Scientist: A cysteine sits beside a histidine in a loop of our target, D-lactate dehydratase. What does the surrounding surface want from an 83-residue minibinder?

The target sequence: MYDLYSDQTSLSLIQSFAVAKKPVAAVCHGPAVLVNATTPSGTPLLAGAEVTAFSNVEEDQVQLSSIMPFMLEDELKRVGARYVRAEPWAEKVVVSSVHELGGVVVTGQNPASATGVGKAILKALGL

The starting binder: DKELERLFAEVREIIKKNPLSLEEFFKLMEVLEKIYQLTAGYGPMLIILQEKDGKRIRIIIFLEYKNEKGEFERYYIDIELHN

Co-folded model of the target and the binder:
């Protein structure tokens, strides 16, 4: 996760997909790779977007908060995303759009959300 | 971990069937869900979609996990769906 958070190859790919209005998706801790993504104007990609991700409550319950370089929920709020969540460990999938670019972004809160994210991506593609 | 090794072996068997049916894609996501549960949600999953020829959908999934040596490994899944 930390290595992907700052990985330039992943960031470049995500940003090119967003410019092309192609869907991107992430589950659990996966939204961490989106936090540092920007639009061509330098605005955070997720600014104004409704998203979910592994919550601070879930981080505390699995005792990861002391070993993570950051709290993901807090980082999403810091870049201007509208973070939402369900109860800990409940399935939560959010389908939203990249504010300035209009492309689809799909996020899932926790591991139980992985299949639902897959379904949402297929639905966004007309499948 | 033997269960984790078994789950990754299952991922590899599903990927060999590429291009995948929708049913095979859902099965892959179920296996990835189990892997995430064993790692307590550790490791990002990013689904990046790229249309090919306007008739096929290419899905790239990044999976990062901590191996037995405590080192992070990145595993890529690059598949196409039947349309």
């Amino acid at each position: 996760m930390y290595d992907l958070y700052s990985d330039q190859t992943s960031l470049s790919l995500i940003q090119s997909f967003a410019v092309a209005k192609k869907p991107v998706a992430a589950v659990c801790h996966g939204p961490a790779v989106l936090v540092n993504a920007t639009t061509p104007s330098g605005t955070p990609l997720l600014a104004g977007a409704e998203v979910t991700a592994f919550s601070n409550v879930e981080e505390d319950q699995v005792q990861l908060s002391s070993i993570m370089p950051f709290m993901l929920e807090d980082e999403l709020k810091r870049v201007g995303a509208r973070y939402v969540r369900a109860e800990p460990w409940a399935e939560k999938v959010v389908v939203s759009s990249v504010h300035e670019l209009g492309g689809v972004v799909v996020t899932g809160q926790n591991p139980a959300s992985a299949t639902g994210v897959g379904k949402a991506i297929l639905k966004a593609l007309g499948l | 971990d033997k269960e984790l090794e078994r789950l990754f072996a299952e991922v590899r068997e599903i990927i060999k069937k590429n291009p995948l049916s929708l049913e095979e894609f859902f099965k892959l996501m179920e296996v990835l869900e189990k892997i995430y549960q064993l790692t307590a949600g550790y490791g990002p999953m990013l689904i990046i979609l790229q249309e090919k020829d306007g008739k096929r959908i290419r899905i790239i999934i990044f999976l990062e996990y901590k191996n037995e040596k405590g080192e992070f490994e990145r595993y890529y899944i690059d598949i196409e769906l039947h349309n």

Colleague: Every structure and binding effect we discuss is computed, not measured.

Scientist: Take Phe62Trp. In the binder's second strand, Phe62 rests against target Ser10 and Leu13.

Colleague: Predicted binding is essentially unchanged. Tryptophan meets the same residues, so its larger ring seems to add little.

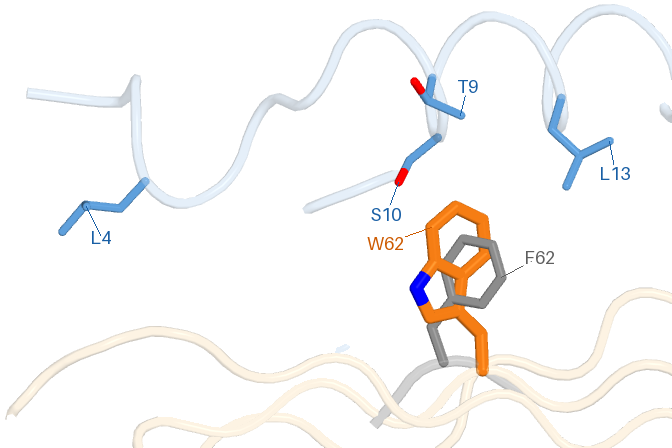
Phe62Trp, with the old side chain gray, the new one orange, and target Leu4, Thr9, Ser10 and Leu13 blue. Each close-up shows one of several predicted models, with close polar atoms joined by dashes; the description keeps to bonds found in a majority of the models.

Scientist: And a more polar ring, Phe62His?

Colleague: That is predicted to be neutral. Histidine only grazes target Ser10, suggesting the original packing is dispensable.

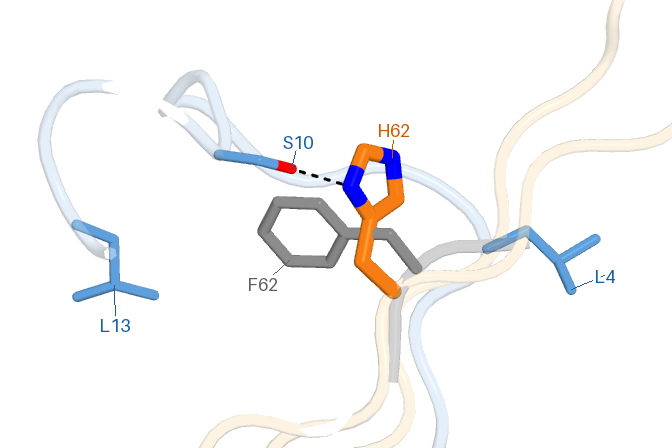
Phe62His beside target Leu4, Ser10 and Leu13.

Scientist: What about Glu33Asp, in the binder's second helix? Glu33 touches target Ala112 and Ala114 and hydrogen-bonds to the backbone and side chain of Thr115.

Colleague: It is predicted to impair binding. Of those contacts, only target Ala114 remains. Aspartate keeps the charge but is one carbon shorter, probably too short for the hydrogen bonds.

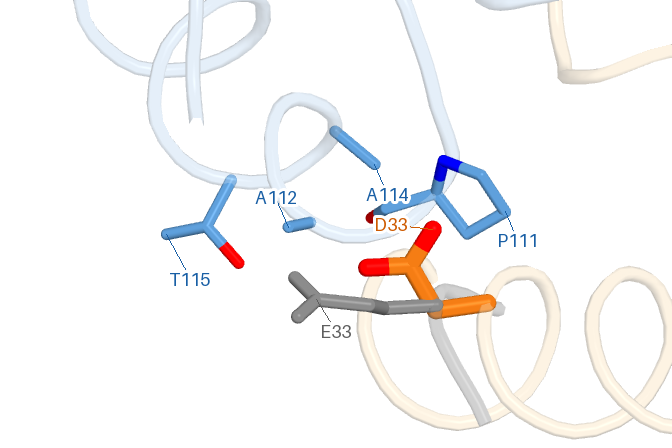
Glu33Asp with target Pro111, Ala112, Ala114 and Thr115.

Scientist: Back beside target Ser10 and Leu13, what does Phe62Thr do?

Colleague: It leaves predicted binding about level, although the small threonine has no lasting contact with the target.

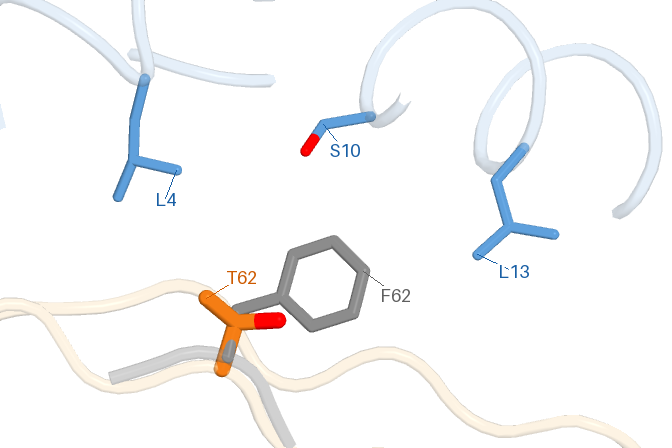
Phe62Thr with target Leu4, Ser10 and Leu13.

Scientist: Glu30Leu replaces a second-helix glutamate that just brushes target Thr115.

Colleague: No real change in binding is predicted. Leucine settles against that threonine, apparently too modest a contact to matter.

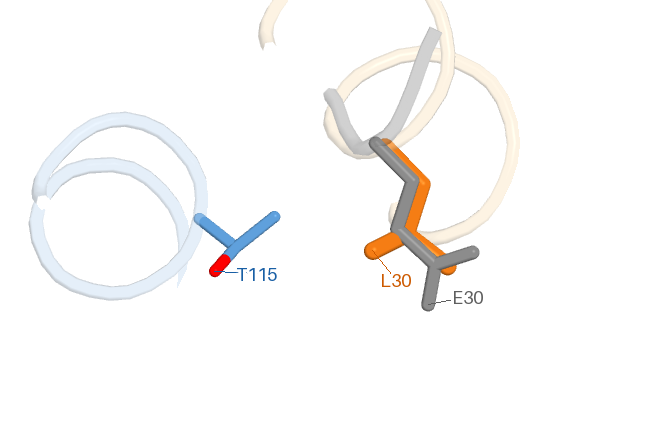
Glu30Leu next to target Thr115.

Scientist: And Leu22Ile, where the same helix meets target Leu122?

Colleague: Binding is predicted to hold steady. Isoleucine keeps that contact, so either branched hydrophobic shape seems acceptable.

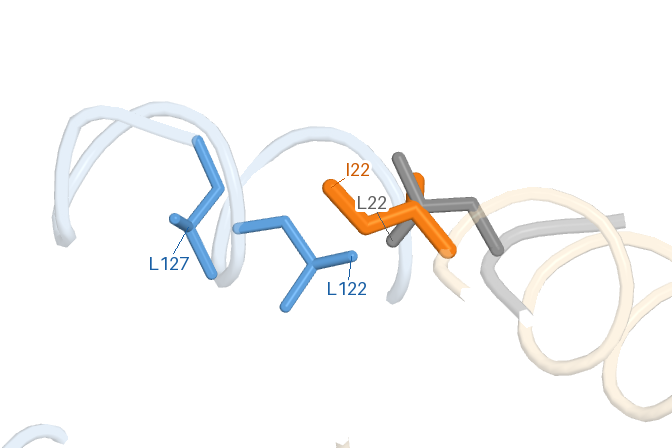
Leu22Ile near target Leu122 and Leu127.

Scientist: Phe62Leu trades the ring on target Ser10 and Leu13 for an aliphatic chain.

Colleague: Predicted binding hardly moves. Leucine touches target Leu4 instead, and the starting binder remains the best design so far.

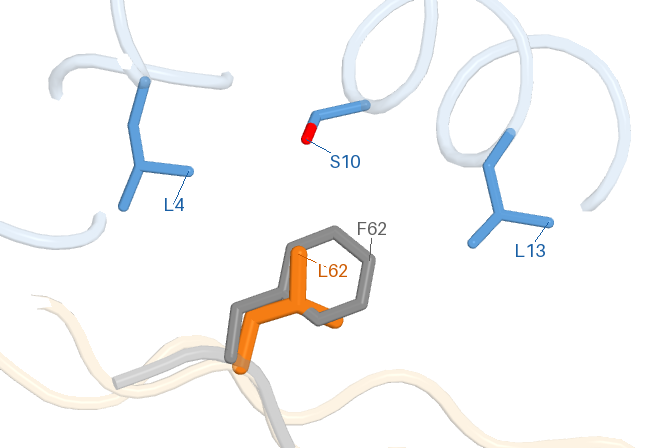
Phe62Leu alongside target Leu4, Ser10 and Leu13.

Scientist: What of Gln50Ala? In the binder's first strand, Gln50 skims target Phe17 and Lys22.

Colleague: This variant is predicted to improve binding greatly and becomes the best design so far. Ala50 makes a backbone-to-backbone hydrogen bond with target Pro23 and nestles against target Ile121 and Leu125. A small nonpolar side chain probably lets the strand lie close where glutamine could not. Contacts shift elsewhere too, with binder Leu81 reaching target Leu122.

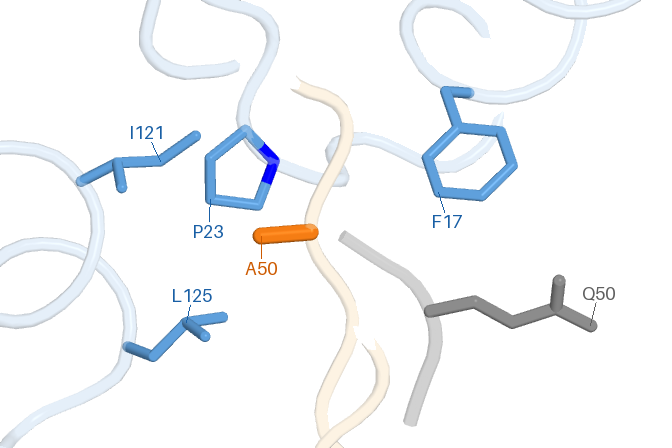
Gln50Ala, with the old binder laid onto the new pose, near target Phe17, Pro23, Ile121 and Leu125.

Scientist: With Ala50 kept, how does Ile48Trp fare? Binder Ile48 touches target Ile121 and pairs its backbone with target Ala25.

Colleague: The mutation is predicted to impair binding. Tryptophan keeps both interactions and adds packing against target Ala25 and Val117. However, binder Ala50 loses target Ile121, and binder Met29 loses target Ala114 and Gly118. The bulky ring likely displaces its neighbors.

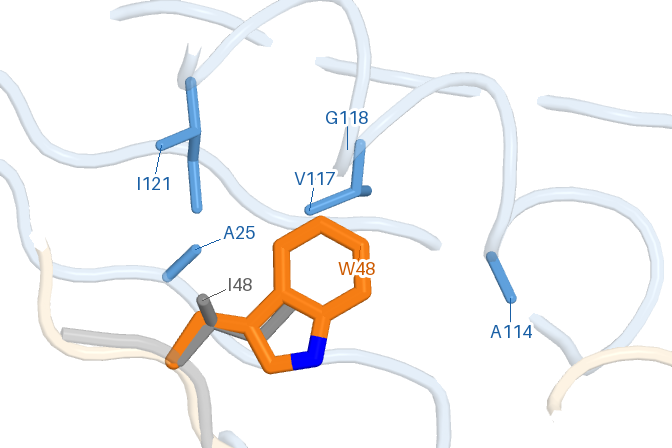
Ile48Trp among target Ala25, Ala114, Val117, Gly118 and Ile121.

Scientist: Consider Ala40Tyr, Leu49Trp and Glu51Ile together. Ala40, in a binder loop, touches target Trp89. In the first strand, Leu49 contacts target Leu13, Ile14, Phe17 and Val24, while Glu51 lies against target Phe17 and forms a salt bridge with target Lys22.

Colleague: Together they are predicted to impair binding severely. Tyr40 adds target Val62, but Trp49 loses target Ile14, as does binder Ile47, and Ile51 cannot form the salt bridge. Crowding and the lost charge pair are plausible causes, though no single mutation can be blamed.

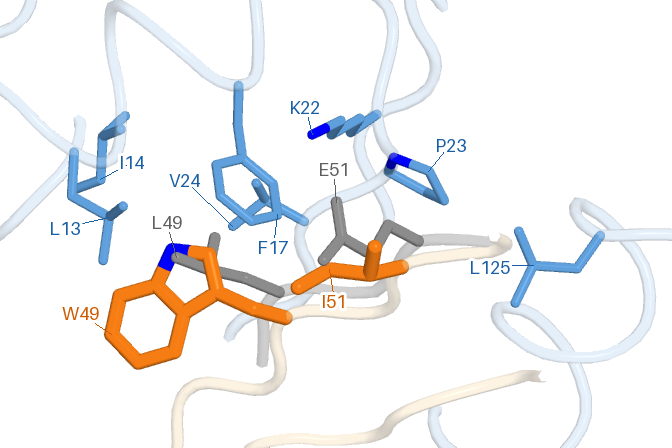
Leu49Trp and Glu51Ile with target Leu13, Ile14, Phe17, Lys22 and Val24.

Scientist: Now take Phe26Leu, Ala40Val and Gly43Tyr. In the second helix, Phe26 leans on target Lys119 and Leu122. In the loop, Ala40 meets target Trp89, and Gly43 scarcely reaches target Tyr2, His29 and Leu64.

Colleague: The combination is predicted to improve binding, so all three enter the best design so far. Leu26 keeps phenylalanine's partners, Val40 adds target Phe54 and Pro111, and Tyr43 lies against target Leu64 and Met68. Fuller hydrophobic packing by the loop may help, but this variant cannot apportion credit.

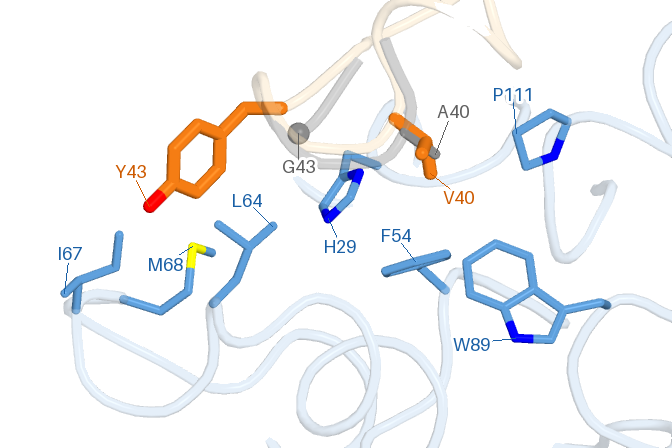
Ala40Val and Gly43Tyr near target Phe54, Leu64, Met68, Trp89 and Pro111.

Scientist: What if Tyr43Gly takes that ring back off target Leu64 and Met68?

Colleague: Predicted binding stays much the same, though glycine only brushes target His29 and Leu64. The earlier gain therefore probably comes from Val40, Leu26 or both. Tyr43 stays in the best design so far.

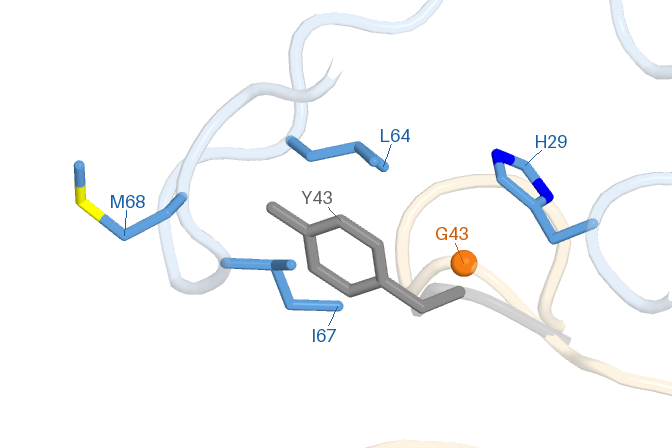
Tyr43Gly beside target His29, Leu64, Ile67 and Met68.

Scientist: And Gln37Leu, at a second-helix position touching target Pro111?

Colleague: The predicted effect is negligible. Leucine touches the same proline, which apparently accepts either side chain.

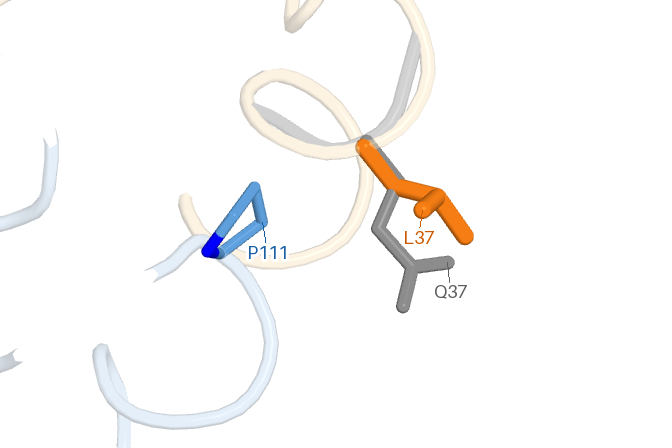
Gln37Leu next to target Pro111.

Scientist: Next door is Tyr36Met. Binder Tyr36 sits against the target's loop cysteine, Cys28, and its Pro111.

Colleague: Methionine is predicted to improve binding and joins the best design so far. It keeps both contacts and also reaches target Val27. A slim, flexible chain probably fits this spot better than a rigid ring with a polar tip.

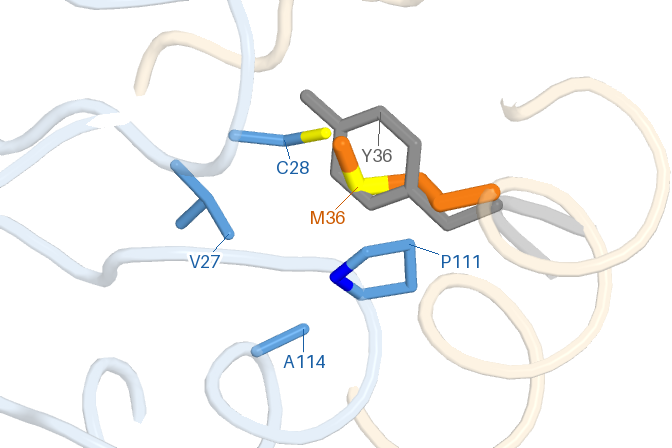
Tyr36Met among target Val27, Cys28, Pro111 and Ala114.

Scientist: What about Ile59Val, Phe62Tyr and Phe72Trp, in the binder's second and third strands? Ile59 grazes target Ile121 and Leu125, Phe62 now meets target Leu4 and Leu13, and Phe72 covers target Tyr2 and Asp3.

Colleague: Binding is predicted to be comparable, so none is kept. Val59 makes no consistent contact, Tyr62 retains only target Leu4, and Trp72 only target Asp3. These positions look peripheral, although opposing effects could cancel.

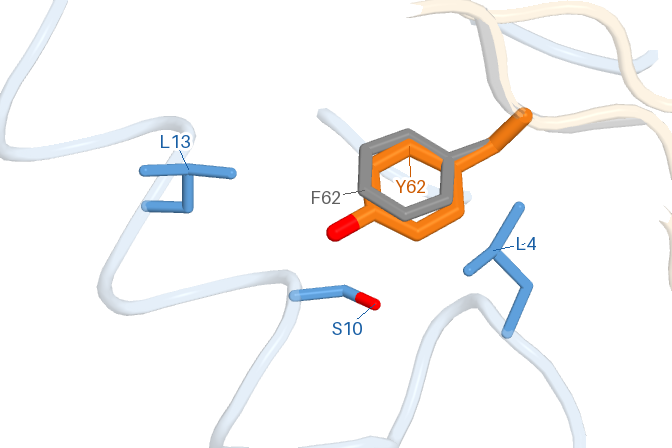
Phe62Tyr with target Leu4, Ser10 and Leu13.

Scientist: And Phe25Leu? That second-helix ring lies across target Gly118 and Leu122.

Colleague: It makes little difference to predicted binding, and Phe25 stays. Leucine holds only target Leu122, which seems sufficient.

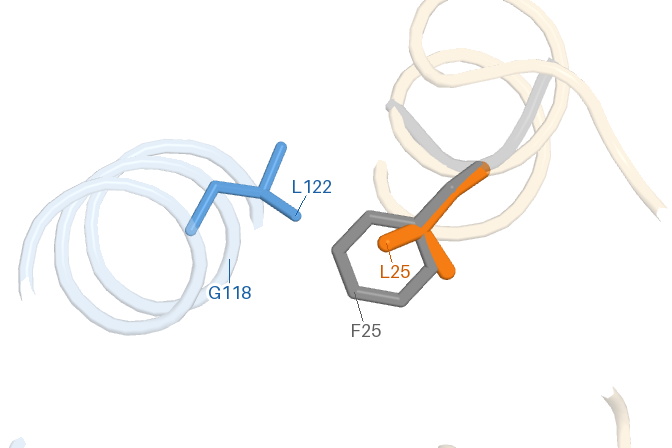
Phe25Leu near target Gly118 and Leu122.

Scientist: Which design comes out best overall?

Colleague: The one carrying Phe26Leu, Tyr36Met, Ala40Val, Gly43Tyr and Gln50Ala, which together are predicted to improve binding greatly over the start. Its interface is modelled with confidence.

Its sequence: DKELERLFAEVREIIKKNPLSLEEFLKLMEVLEKIMQLTVGYYPMLIILAEKDGKRIRIIIFLEYKNEKGEFERYYIDIELHN

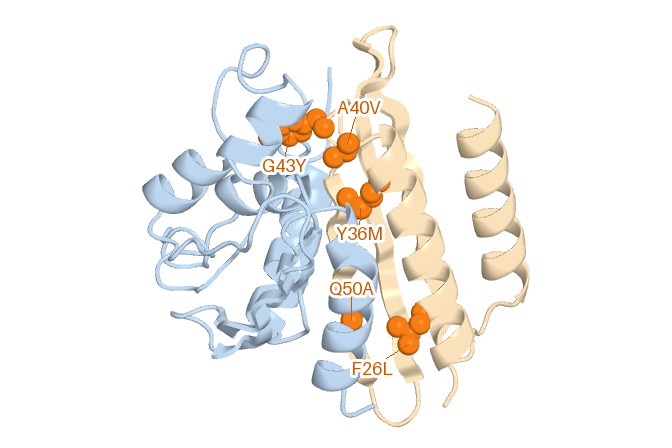
The whole final complex, with the target pale blue, the binder pale orange, and side chains that differ from the start as orange spheres.

Scientist: So what does this target want from a binder?

Colleague: The predictions favor a closely fitting strand, with binder positions 44, 46, 48 and 50 hydrogen-bonding backbone to backbone with target His29, Val27, Ala25 and Pro23. They prefer small alanine to glutamine at 50, and isoleucine to tryptophan at 48. Leucine at 49 and glutamate at 51, opposite target Lys22, look worth preserving, though they change only within a combined variant.

On the binder's helix, they favor glutamate at 33, long enough to hydrogen-bond with target Thr115, and flexible, hydrophobic methionine at 36. Leucine at 26 and valine at loop position 40 are supported only jointly. Binder positions 22, 25, 30, 37, 43 and especially 62 tolerate the alternatives tried.

The predictions argue against shortening Glu33 or crowding the first strand with large rings, since a side chain that touches more of the target can still cost its neighbors their fit.